# A helical minibinder for diacylglycerol kinase, side chain by side chain

The starting design is a 65-residue minibinder that rests its first, third and fourth helices against a bacterial diacylglycerol kinase. Every structure and outcome here is a computational prediction, untested by experiment.

Target sequence: MNRKVILYIATSLDGYIAKPNDDLGFLSIVEQEGEDYGYFKFVESVDTVIMGRKTYDWVMTKVSEFPHADKQSFIITRTARPSIGNTHFYTENLETLIKQLKAETGKNIFIDGGAEIVNELLKANLIDEFIISVIPILVGAGTKLFQDNRPELPLELISAQSFAKGLVQLHYKRI

Starting binder: MKRELTESERAQLERMRRILSGLGYTDENGKLTKENFRRLKESEHYPVFLRFSFGFLYILRRLLQ

Modelled complex:
């Protein structure tokens, strides 16, 4: 019953999760048939998803069904909205939510961005594991995954794996 | 080489089929033709598939004819 809060995300080598104007085109550098970079194995270990409202709204302008609809999902927002199936619009304190979820029995908790949610959880030291897929490109501008002015946090390496298209997946846990 | 899909992957495949069908990218059998995949890649919808850590791109390719 030791639920982990896990960040699973891709970045450029210089730490960006998106280019300006939310341009994700650089991610296609590592597209490869038959390769999900461990995504589905990871989501099998997860029963709960945390996502920022801006990201959720952007997703839902593009598709008719939330990709995580079969998981319990908490969309972090300031505006109350009715739940849509297993997707809840959470308006209270994010730290309180995470602590409540970790006190319950269940599988792991997937932090699915964006950068604001990640930064808020890092400041509160609430991310247990980091699975970072590094894309072989320097993009130079955009949305930084890791922002400045956070406490130092030592990590322990669990694994590092390289792939044919130049993706390197790093798995760390906090100490 | 296609491996057997897990139950979770099959659930995501069916969700993807519904999404693509609603957007007009599948044929009557729920398959994604190469031409419609090309159209999808140039569309405003494609970045969503990149956003979900290649899992959705993996599933998309399982729908190709």
């Amino acid at each position: 019953m030791n639920r982990k809060v896990i960040l699973y995300i891709a970045t450029s080598l210089d730490g960006y999760i998106a280019k300006p104007n939310d341009d994700l085109g650089f991610l296609s550098i590592v597209e490869q048939e038959g390769e999900d970079y461990g995504y589905f194995k990871f989501v099998e270990s997860v029963d709960t998803v945390i996502m920022g409202r801006k990201t959720y709204d952007w997703v839902m302008t593009k598709v008719s069904e939330f990709p995580h609809a079969d998981k319990q999902s908490f969309i972090i927002t300031r505006t109350a909205r009715p739940s849509i199936g297993n997707t809840h619009f959470y308006t209270e304190n994010l730290e309180t939510l995470i602590k409540q979820l970790k006190a319950e029995t269940g599988k792991n908790i997937f932090i699915d961005g964006g950068a604001e949610i990640v930064n808020e959880l890092l400041k509160a030291n609430l991310i247990d594991e980091f699975i970072i897929s590094v894309i072989p490109i320097l993009v130079g501008a955009g949305t930084k995954l890791f922002q400045d002015n956070r406490p130092e946090l030592p990590l322990e390496l669990i694994s590092a794996q390289s792939f044919a298209k130049g993706l390197v997946q790093l798995h760390y846990k906090r100490i | 080489m296609k491996r057997e899909l897990t139950e979770s992957e099959r659930a995501q495949l069916e969700r993807m089929r519904r999404i693509l069908s609603g957007l007009g990218y599948t044929d009557e059998n729920g398959k994604l033709t190469k031409e419609n995949f090309r159209r999808l890649k140039e569309s405003e919808h494609y970045p969503v598939f990149l956003r979900f850590s290649f899992g959705f791109l993996y599933i998309l390719r399982r729908l190709l004819q």

Helix 1 lies along the target's Phe40, Glu44 and the loop from Val63 to Asp70. Helix 3 meets hydrophobic target residues such as Leu24, Leu27 and Trp58, while helix 4 runs beside the target's acidic loop from Glu31 to Asp36. Each variant is compared with the reference, meaning the best design so far.

## Helix 1 and the target loop around Pro67

What do R15I and L60I do to the strength of the complex? They are predicted to strengthen it, and both carry forward. The binder's Arg15 forms salt bridges with target Glu65 and Asp70. Ile15 gives up that charge pairing but still touches both residues and Pro67, and adds the target's Ala69. A compact hydrophobic side chain may suit this loop, although position 60, which has no stable target contact in either form, could contribute indirectly.

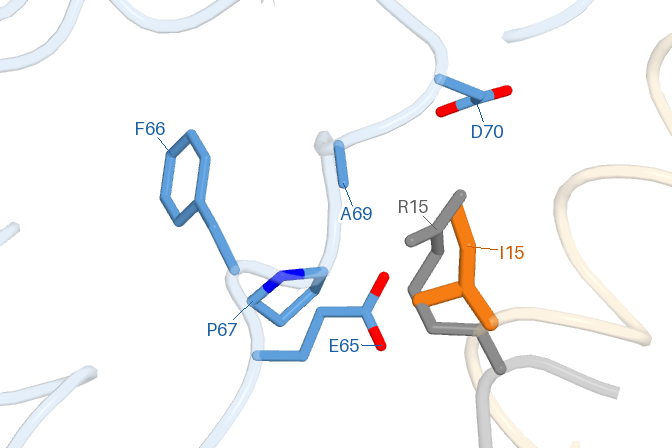
R15I near target Glu65, Pro67, Ala69 and Asp70, with the old side chain gray, the new one orange and target residues blue. Dashes in these pictures mark polar contacts in a single prediction; only those that persist from model to model count as bonds in the text.

If we introduce Q12E and L23P, does binding go down? Yes, predicted binding drops sharply. In the reference, binder Gln12 rests on target Phe40 and Val43, and binder Leu23 only grazes target Lys62 and Val63. The variant cannot be placed reliably, so any explanation is inference: proline may disrupt helix 1, and glutamate brings negative charge toward an acidic surface.

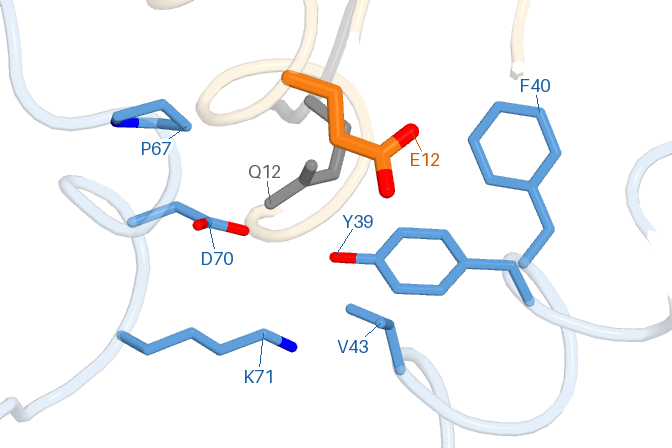
Q12E laid onto the earlier design's pose, near target Phe40, Val43, Pro67 and Asp70.

## Helix 3, the turn into helix 4 and the Phe40 patch

Should the R51Q variant bind worse than the reference? Yes, it is expected to. The binder's Arg51 touches target Leu24 and holds target Asp112 through a salt bridge and a hydrogen bond to its backbone. Gln51 loses these and settles against target Trp58. Glutamine is shorter and uncharged, which suggests that this site needs arginine's reach and positive charge.

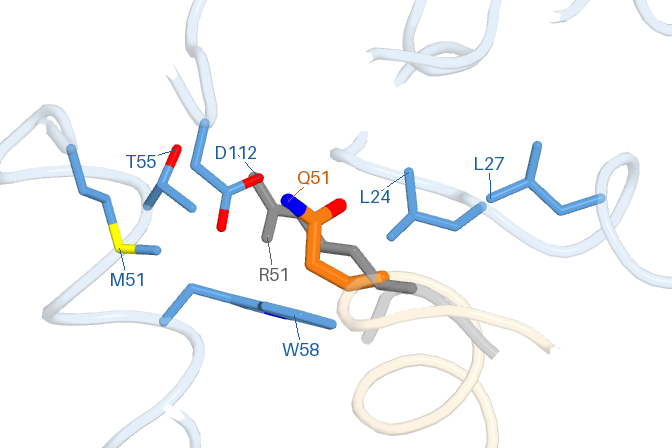
R51Q among target Leu24, Trp58 and Asp112.

Should F54P be avoided? No, it boosts predicted binding and joins the reference. Like the phenylalanine before it, binder Pro54 touches target Leu27, Val30 and Tyr37, but it trades Asp36 for Glu31. Position 54 begins helix 4, where proline can restrain the backbone without breaking a helical hydrogen bond. That restraint may matter more than a large ring.

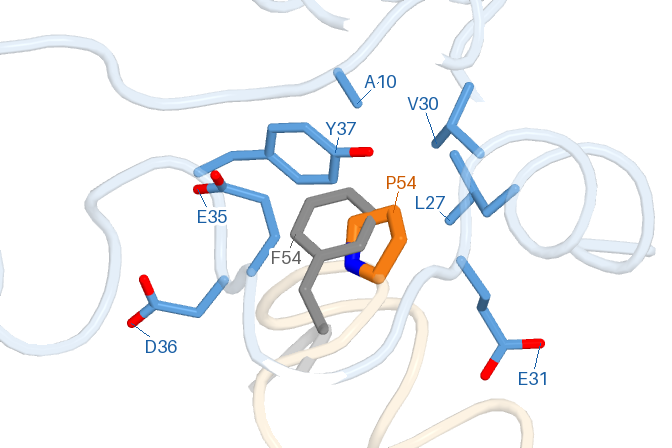
F54P beside target Leu27, Val30, Glu31 and Tyr37.

Does binding survive Q12F, P54F and R62H intact? No, it is predicted to weaken. Binder Phe12 keeps target Phe40 but loses Val43, and binder His62 lacks the salt bridge that arginine makes with target Glu33. The restored Phe54 reaches the target's Ala10 and Asp36 but leaves Glu31. Undoing the proline is a plausible cost, though any of the changes could contribute.

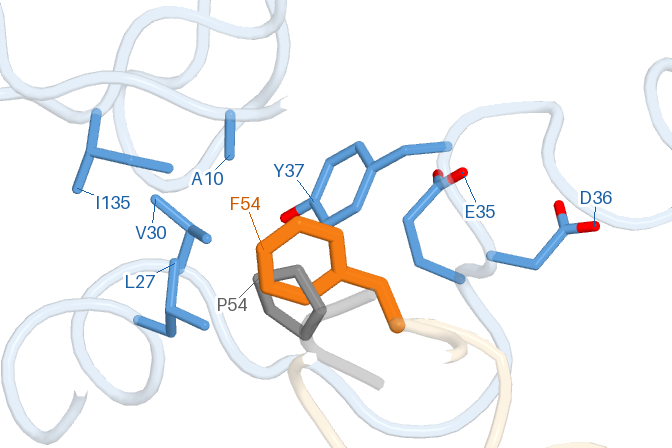
P54F near target Ala10, Leu27, Val30, Asp36 and Tyr37.

What does Q12F alone do to the complex? It weakens the modelled binding. Again the ring touches target Phe40 and misses Val43, while glutamine reaches both. With the change isolated, the likely reading is that a rigid aromatic fits this spot less well than a flexible polar chain, even with a target phenylalanine next door.

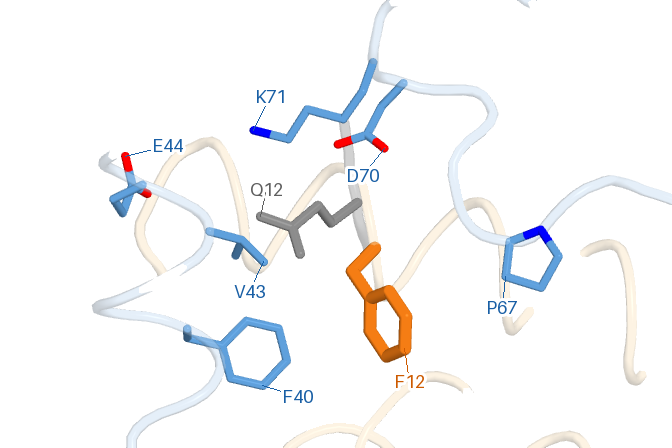
Q12F beside target Phe40, Val43, Pro67 and Asp70.

If we make L50F, S53M and Y58V together, does binding fall? No, predicted binding rises, and this becomes the reference. Binder Phe50 puts a larger hydrophobic surface against the same target residues, Leu27, Ser28 and Glu31. At binder position 53, serine's hydrogen bond to the target's Asp36 backbone and its contact with Tyr39 give way to methionine lying against target Pro67. Binder Val58 meets target Gly34, Glu35, Asp36 and Phe40, where tyrosine meets Glu33.

The pose also shifts, and binder Gln12 gains hydrogen bonds to target Asp70 and the Pro67 backbone. The benefit may come from this overall reseating, and no single change can claim it.

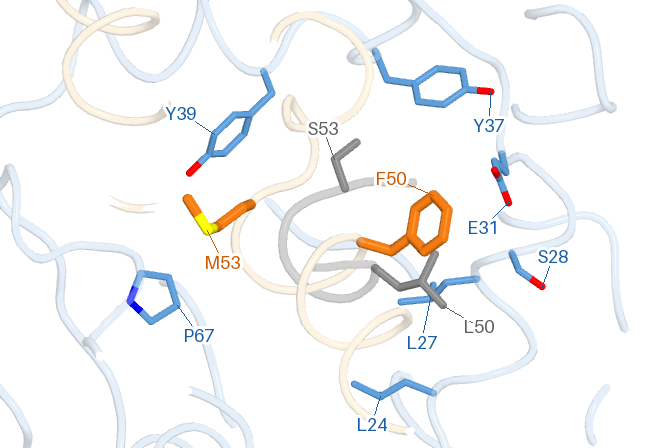
L50F and S53M with target Leu27, Ser28, Glu31, Tyr39 and Pro67.

Would a variant with F50L and P54F bind worse than the reference? Yes, the prediction is worse. Binder Leu50 keeps only target Leu27, losing Ser28 and Glu31. Binder Pro54 now sits against target Tyr39, whereas Phe54 goes to Leu27, Val30, Glu31 and Tyr37. A ring supplied to this patch from position 54 apparently cannot replace the pairing of Phe50 with Pro54.

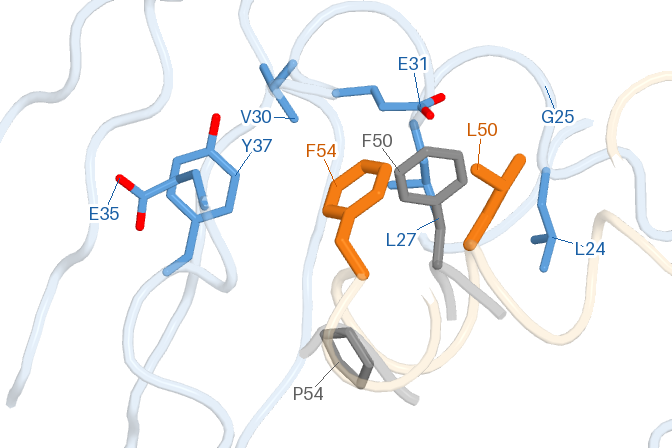
P54F and F50L near target Leu27, Val30, Glu31 and Tyr37.

## Around the target's Glu65, Glu31 and Glu44

Is the combination of I19E, K41R and L57Q one to avoid? Yes, computed binding drops. Binder Ile19 lies against target Val63 and Glu65. Glu19 makes further hydrogen bonding with target Ser64 but loses Glu65, perhaps through charge repulsion. Binder Gln57 keeps the backbone hydrogen bond to target Gly34 but sheds leucine's packing along Glu31, Gln32 and Glu33. Binder position 41 only brushes target Glu31 either way, so the two lost hydrophobic side chains are the likelier causes.

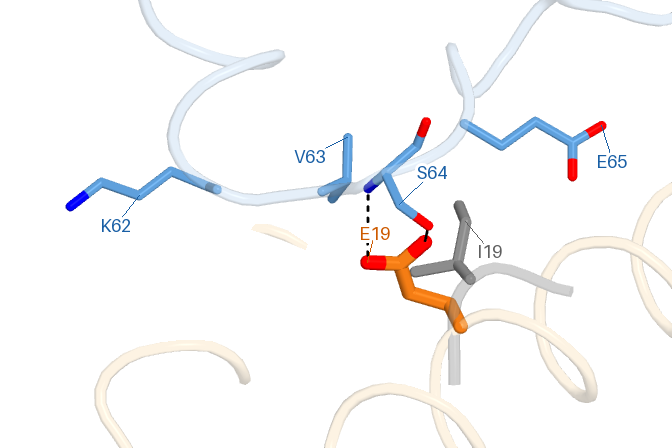
I19E beside target Val63, Ser64 and Glu65.

Does binding come through E9S, I19A and Y46K intact? No, it is predicted to weaken greatly. Binder Ala19 retains a backbone hydrogen bond to target Ser64 but no longer reaches Val63 or Glu65. Binder Lys46 replaces tyrosine's hydrogen bond to target Glu31 with a salt bridge, and binder Ser9 still touches target Phe40. Lost packing at position 19 is again a suspect, though binder Gln12 also lets go of target Phe40 and its hydrogen bond to Asp70.

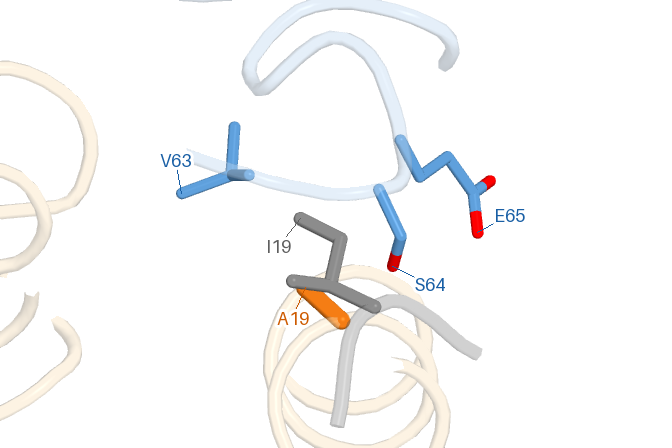
I19A facing target Val63, Ser64 and Glu65.

How do R18V and P54G affect the strength of the complex? They reduce it substantially in the prediction. Binder Val18 still touches target Glu65 but cannot form arginine's salt bridge. Binder Gly54 only skims target Asp36 and Tyr39, where proline sits against the tyrosine. Glycine may also loosen the start of helix 4, but the two changes cannot be separated here.

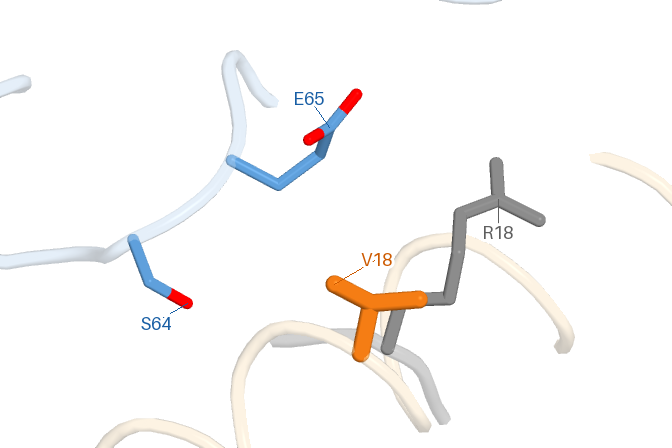
R18V next to target Ser64 and Glu65.

If we introduce S8V and Y46S, does binding go down? No, it is predicted to go up, and both changes are kept. Binder Val8 gives up serine's hydrogen bonds to target Glu44, stays in contact with it and adds Phe40, a natural partner for a small hydrophobic group. Binder Ser46 preserves the hydrogen bond to target Glu31 without tyrosine's bulk. Nearby, binder Phe50 gains target Val30 and Tyr37 while leaving Ser28, so better packing at either site could explain the gain.

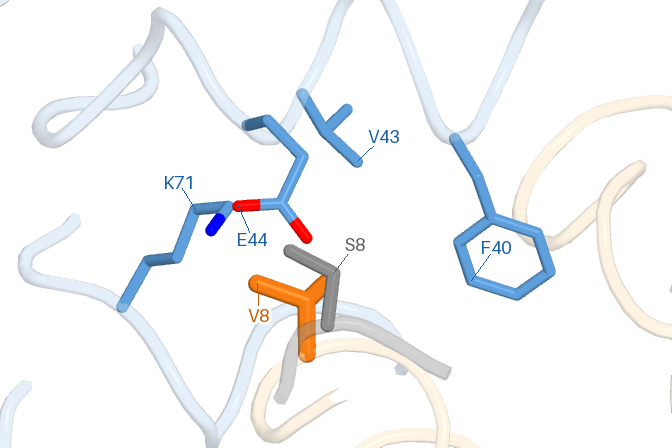
S8V near target Phe40, Val43 and Glu44.

## The Phe40 patch and the binder's outer positions

Should a variant carrying K34R, F49L and I59L bind worse than the reference? No, it is expected to bind about the same, and the reference stays. Binder positions 34 and 49 have no lasting target contact before or after. Leu59 touches the target's Phe40 just as isoleucine does, consistent with a swap between similar hydrophobic shapes.

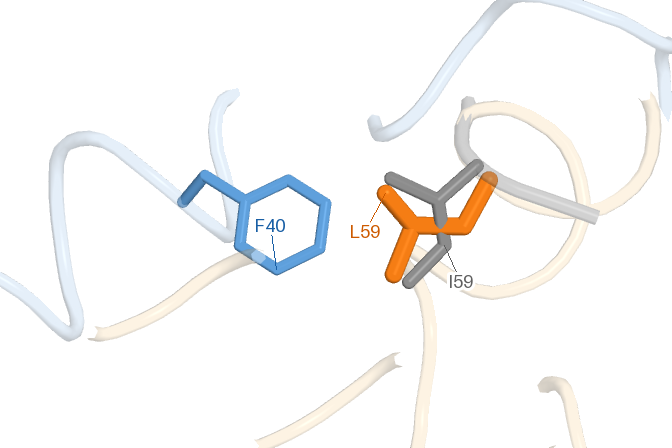
I59L against target Phe40.

Should Q12W with R61T be avoided? Yes, predicted binding falls steeply. Binder Trp12 contacts target Tyr39 and Phe40 but loses glutamine's hydrogen bonds to Asp70 and the Pro67 backbone. Binder Thr61 hardly reaches target Glu33, with which arginine forms a salt bridge. Both losses may count, and the result agrees with the earlier sign that aromatics fit poorly at position 12.

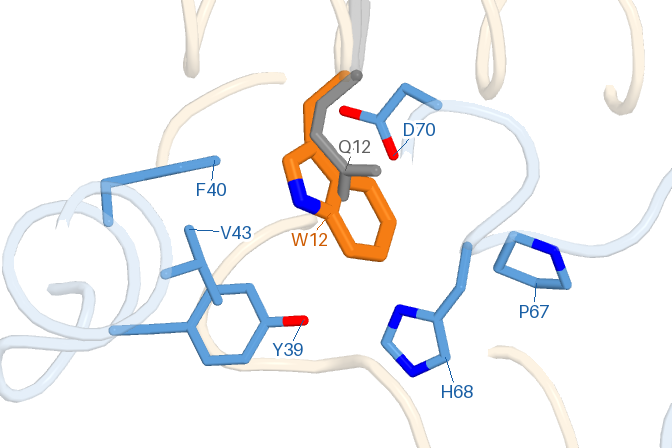
Q12W among target Tyr39, Phe40, Pro67 and Asp70.

Does binding survive K34R and F49L on their own? Yes, modelled binding is essentially unchanged, and neither is adopted. Again neither position engages the target consistently. The salt bridge from binder Arg61 to target Glu33 disappears without evident cost, a caution against blaming the previous drop on that bridge alone.

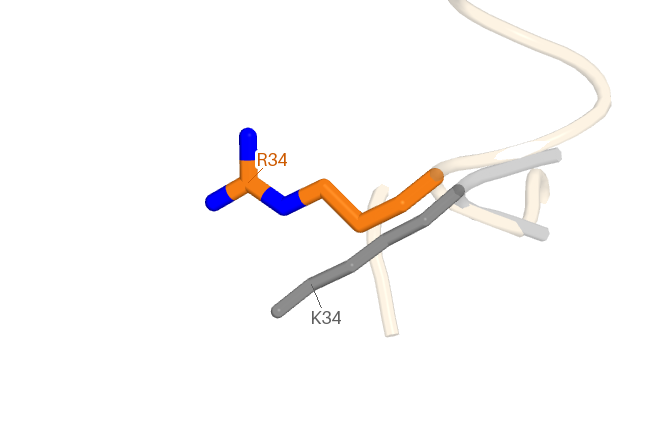
K34R, with no target residue close enough to be drawn.

## Around the target's Asp70, Phe40 and Leu24

What does A11K do to the strength of the complex? Nothing notable is predicted, so alanine stays. Both side chains touch target Asp70. Lysine might seem an obvious partner for that acid, but no salt bridge appears: placing opposite charges close together does not guarantee that they pair.

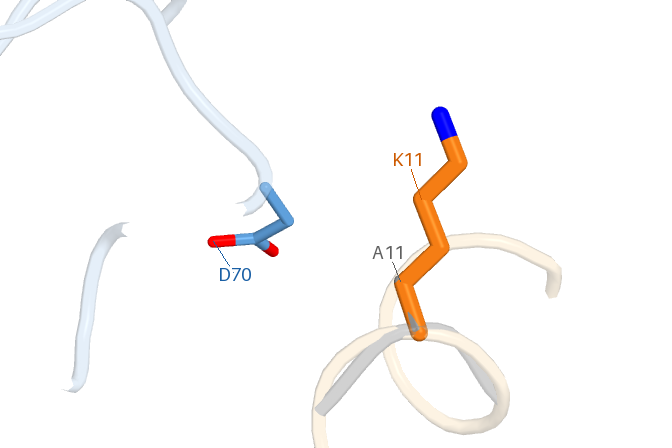
A11K beside target Asp70.

If we combine A11K with K41R and H45I, does binding decline? No, it holds steady in the prediction, and the reference is unchanged. Binder Lys11 still touches target Asp70. Binder Arg41 gains a salt bridge to target Glu31, and binder Ile45 leans on target Lys62, which histidine only grazes. These additions may be offset elsewhere, as binder Gln12 loses its hydrogen bond to target Pro67 and binder Phe37 leaves target Glu33.

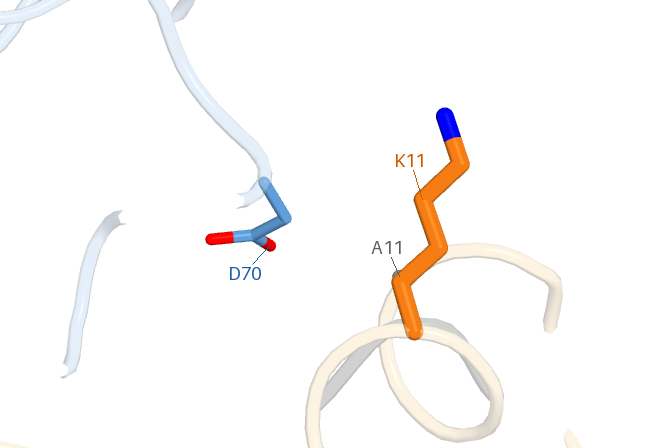
A11K and the neighbouring target residue Asp70.

Would T33S with I59L bind worse than the reference? No, predicted binding is about equal, and neither change carries forward. Binder position 33 lies in a loop with no persistent target contact in either form. Leu59 once more maintains the contact with target Phe40, suggesting that either branched side chain serves there.

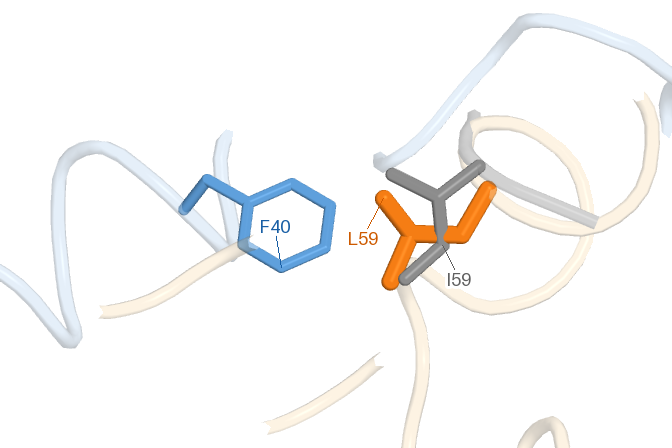
I59L next to target Phe40.

Is the pairing of R18H and P47H one to avoid? Yes, predicted binding is far weaker. In the reference, binder Arg18 forms a salt bridge with target Glu65, and binder Pro47 nestles against target Leu24 and Gly25. The variant has no dependable placement from which to read new contacts. Histidine is mostly uncharged, so it may fail to replace the arginine, and it may be too bulky for the proline's place.

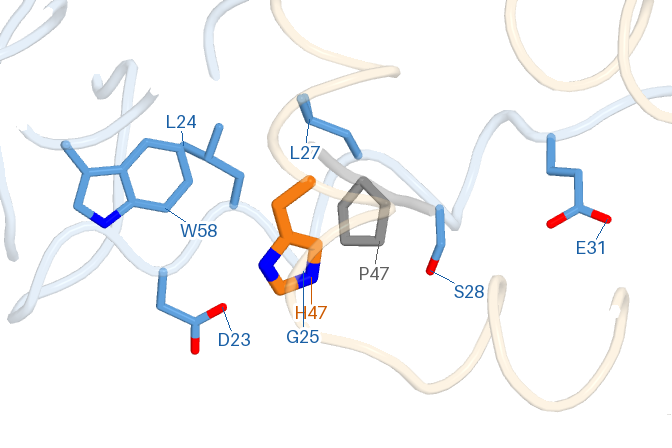
P47H laid onto the earlier design's pose, near target Leu24, Gly25, Leu27 and Trp58.

## The interface as a whole

The best design overall is the reference established by S8V and Y46S, which also carries R15I, L50F, S53M, F54P, Y58V and L60I. It is predicted to bind far better than the starting design, with a confidently modelled interface.

Final binder: MKRELTEVERAQLEIMRRILSGLGYTDENGKLTKENFRRLKESEHSPVFFRFMPGFLVIIRRLLQ

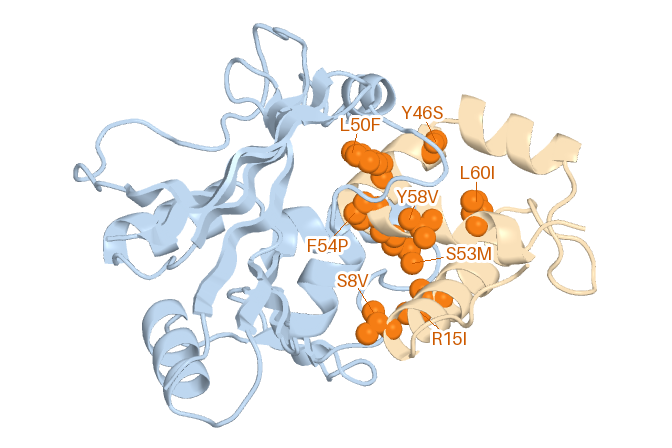
The final complex, with the target pale blue, the binder pale orange and side chains that differ from the start as orange spheres.

Although this target surface is rich in acids, the predictions favor well-fitted hydrophobic side chains with a few precisely placed polar ones. On binder helix 1, that means Val8 against target Phe40, with isoleucines at 15 and 19 along the target's Val63 to Asp70 loop. Binder Gln12 supplies hydrogen bonds to that loop, and binder Arg18 pairs with its Glu65.

On helix 3, the predictions favor a compact Pro47, a small hydrogen-bonding residue at 46, aromatics at 50 and 52, and Arg51 reaching to target Asp112. Binder Met53 covers target Pro67, and Pro54 starts helix 4. Aliphatic side chains at binder positions 57 to 59 then meet the target's acidic loop and Phe40, with binder Arg61 beside target Glu33. The evidence is most direct for Gln12, Arg51 and Pro54, each tested by a single change. The rest comes from grouped changes or modelled contacts alone.

The predictions argue against aromatics at binder position 12 and glutamine at 51. With less certainty, they also disfavor shrinking or charging Ile19, replacing Arg18, making Leu57 polar, and putting glycine at 54 or proline at 23. Conservative swaps away from the interface, and extra positive charge placed merely near an acid, bring no predicted gain.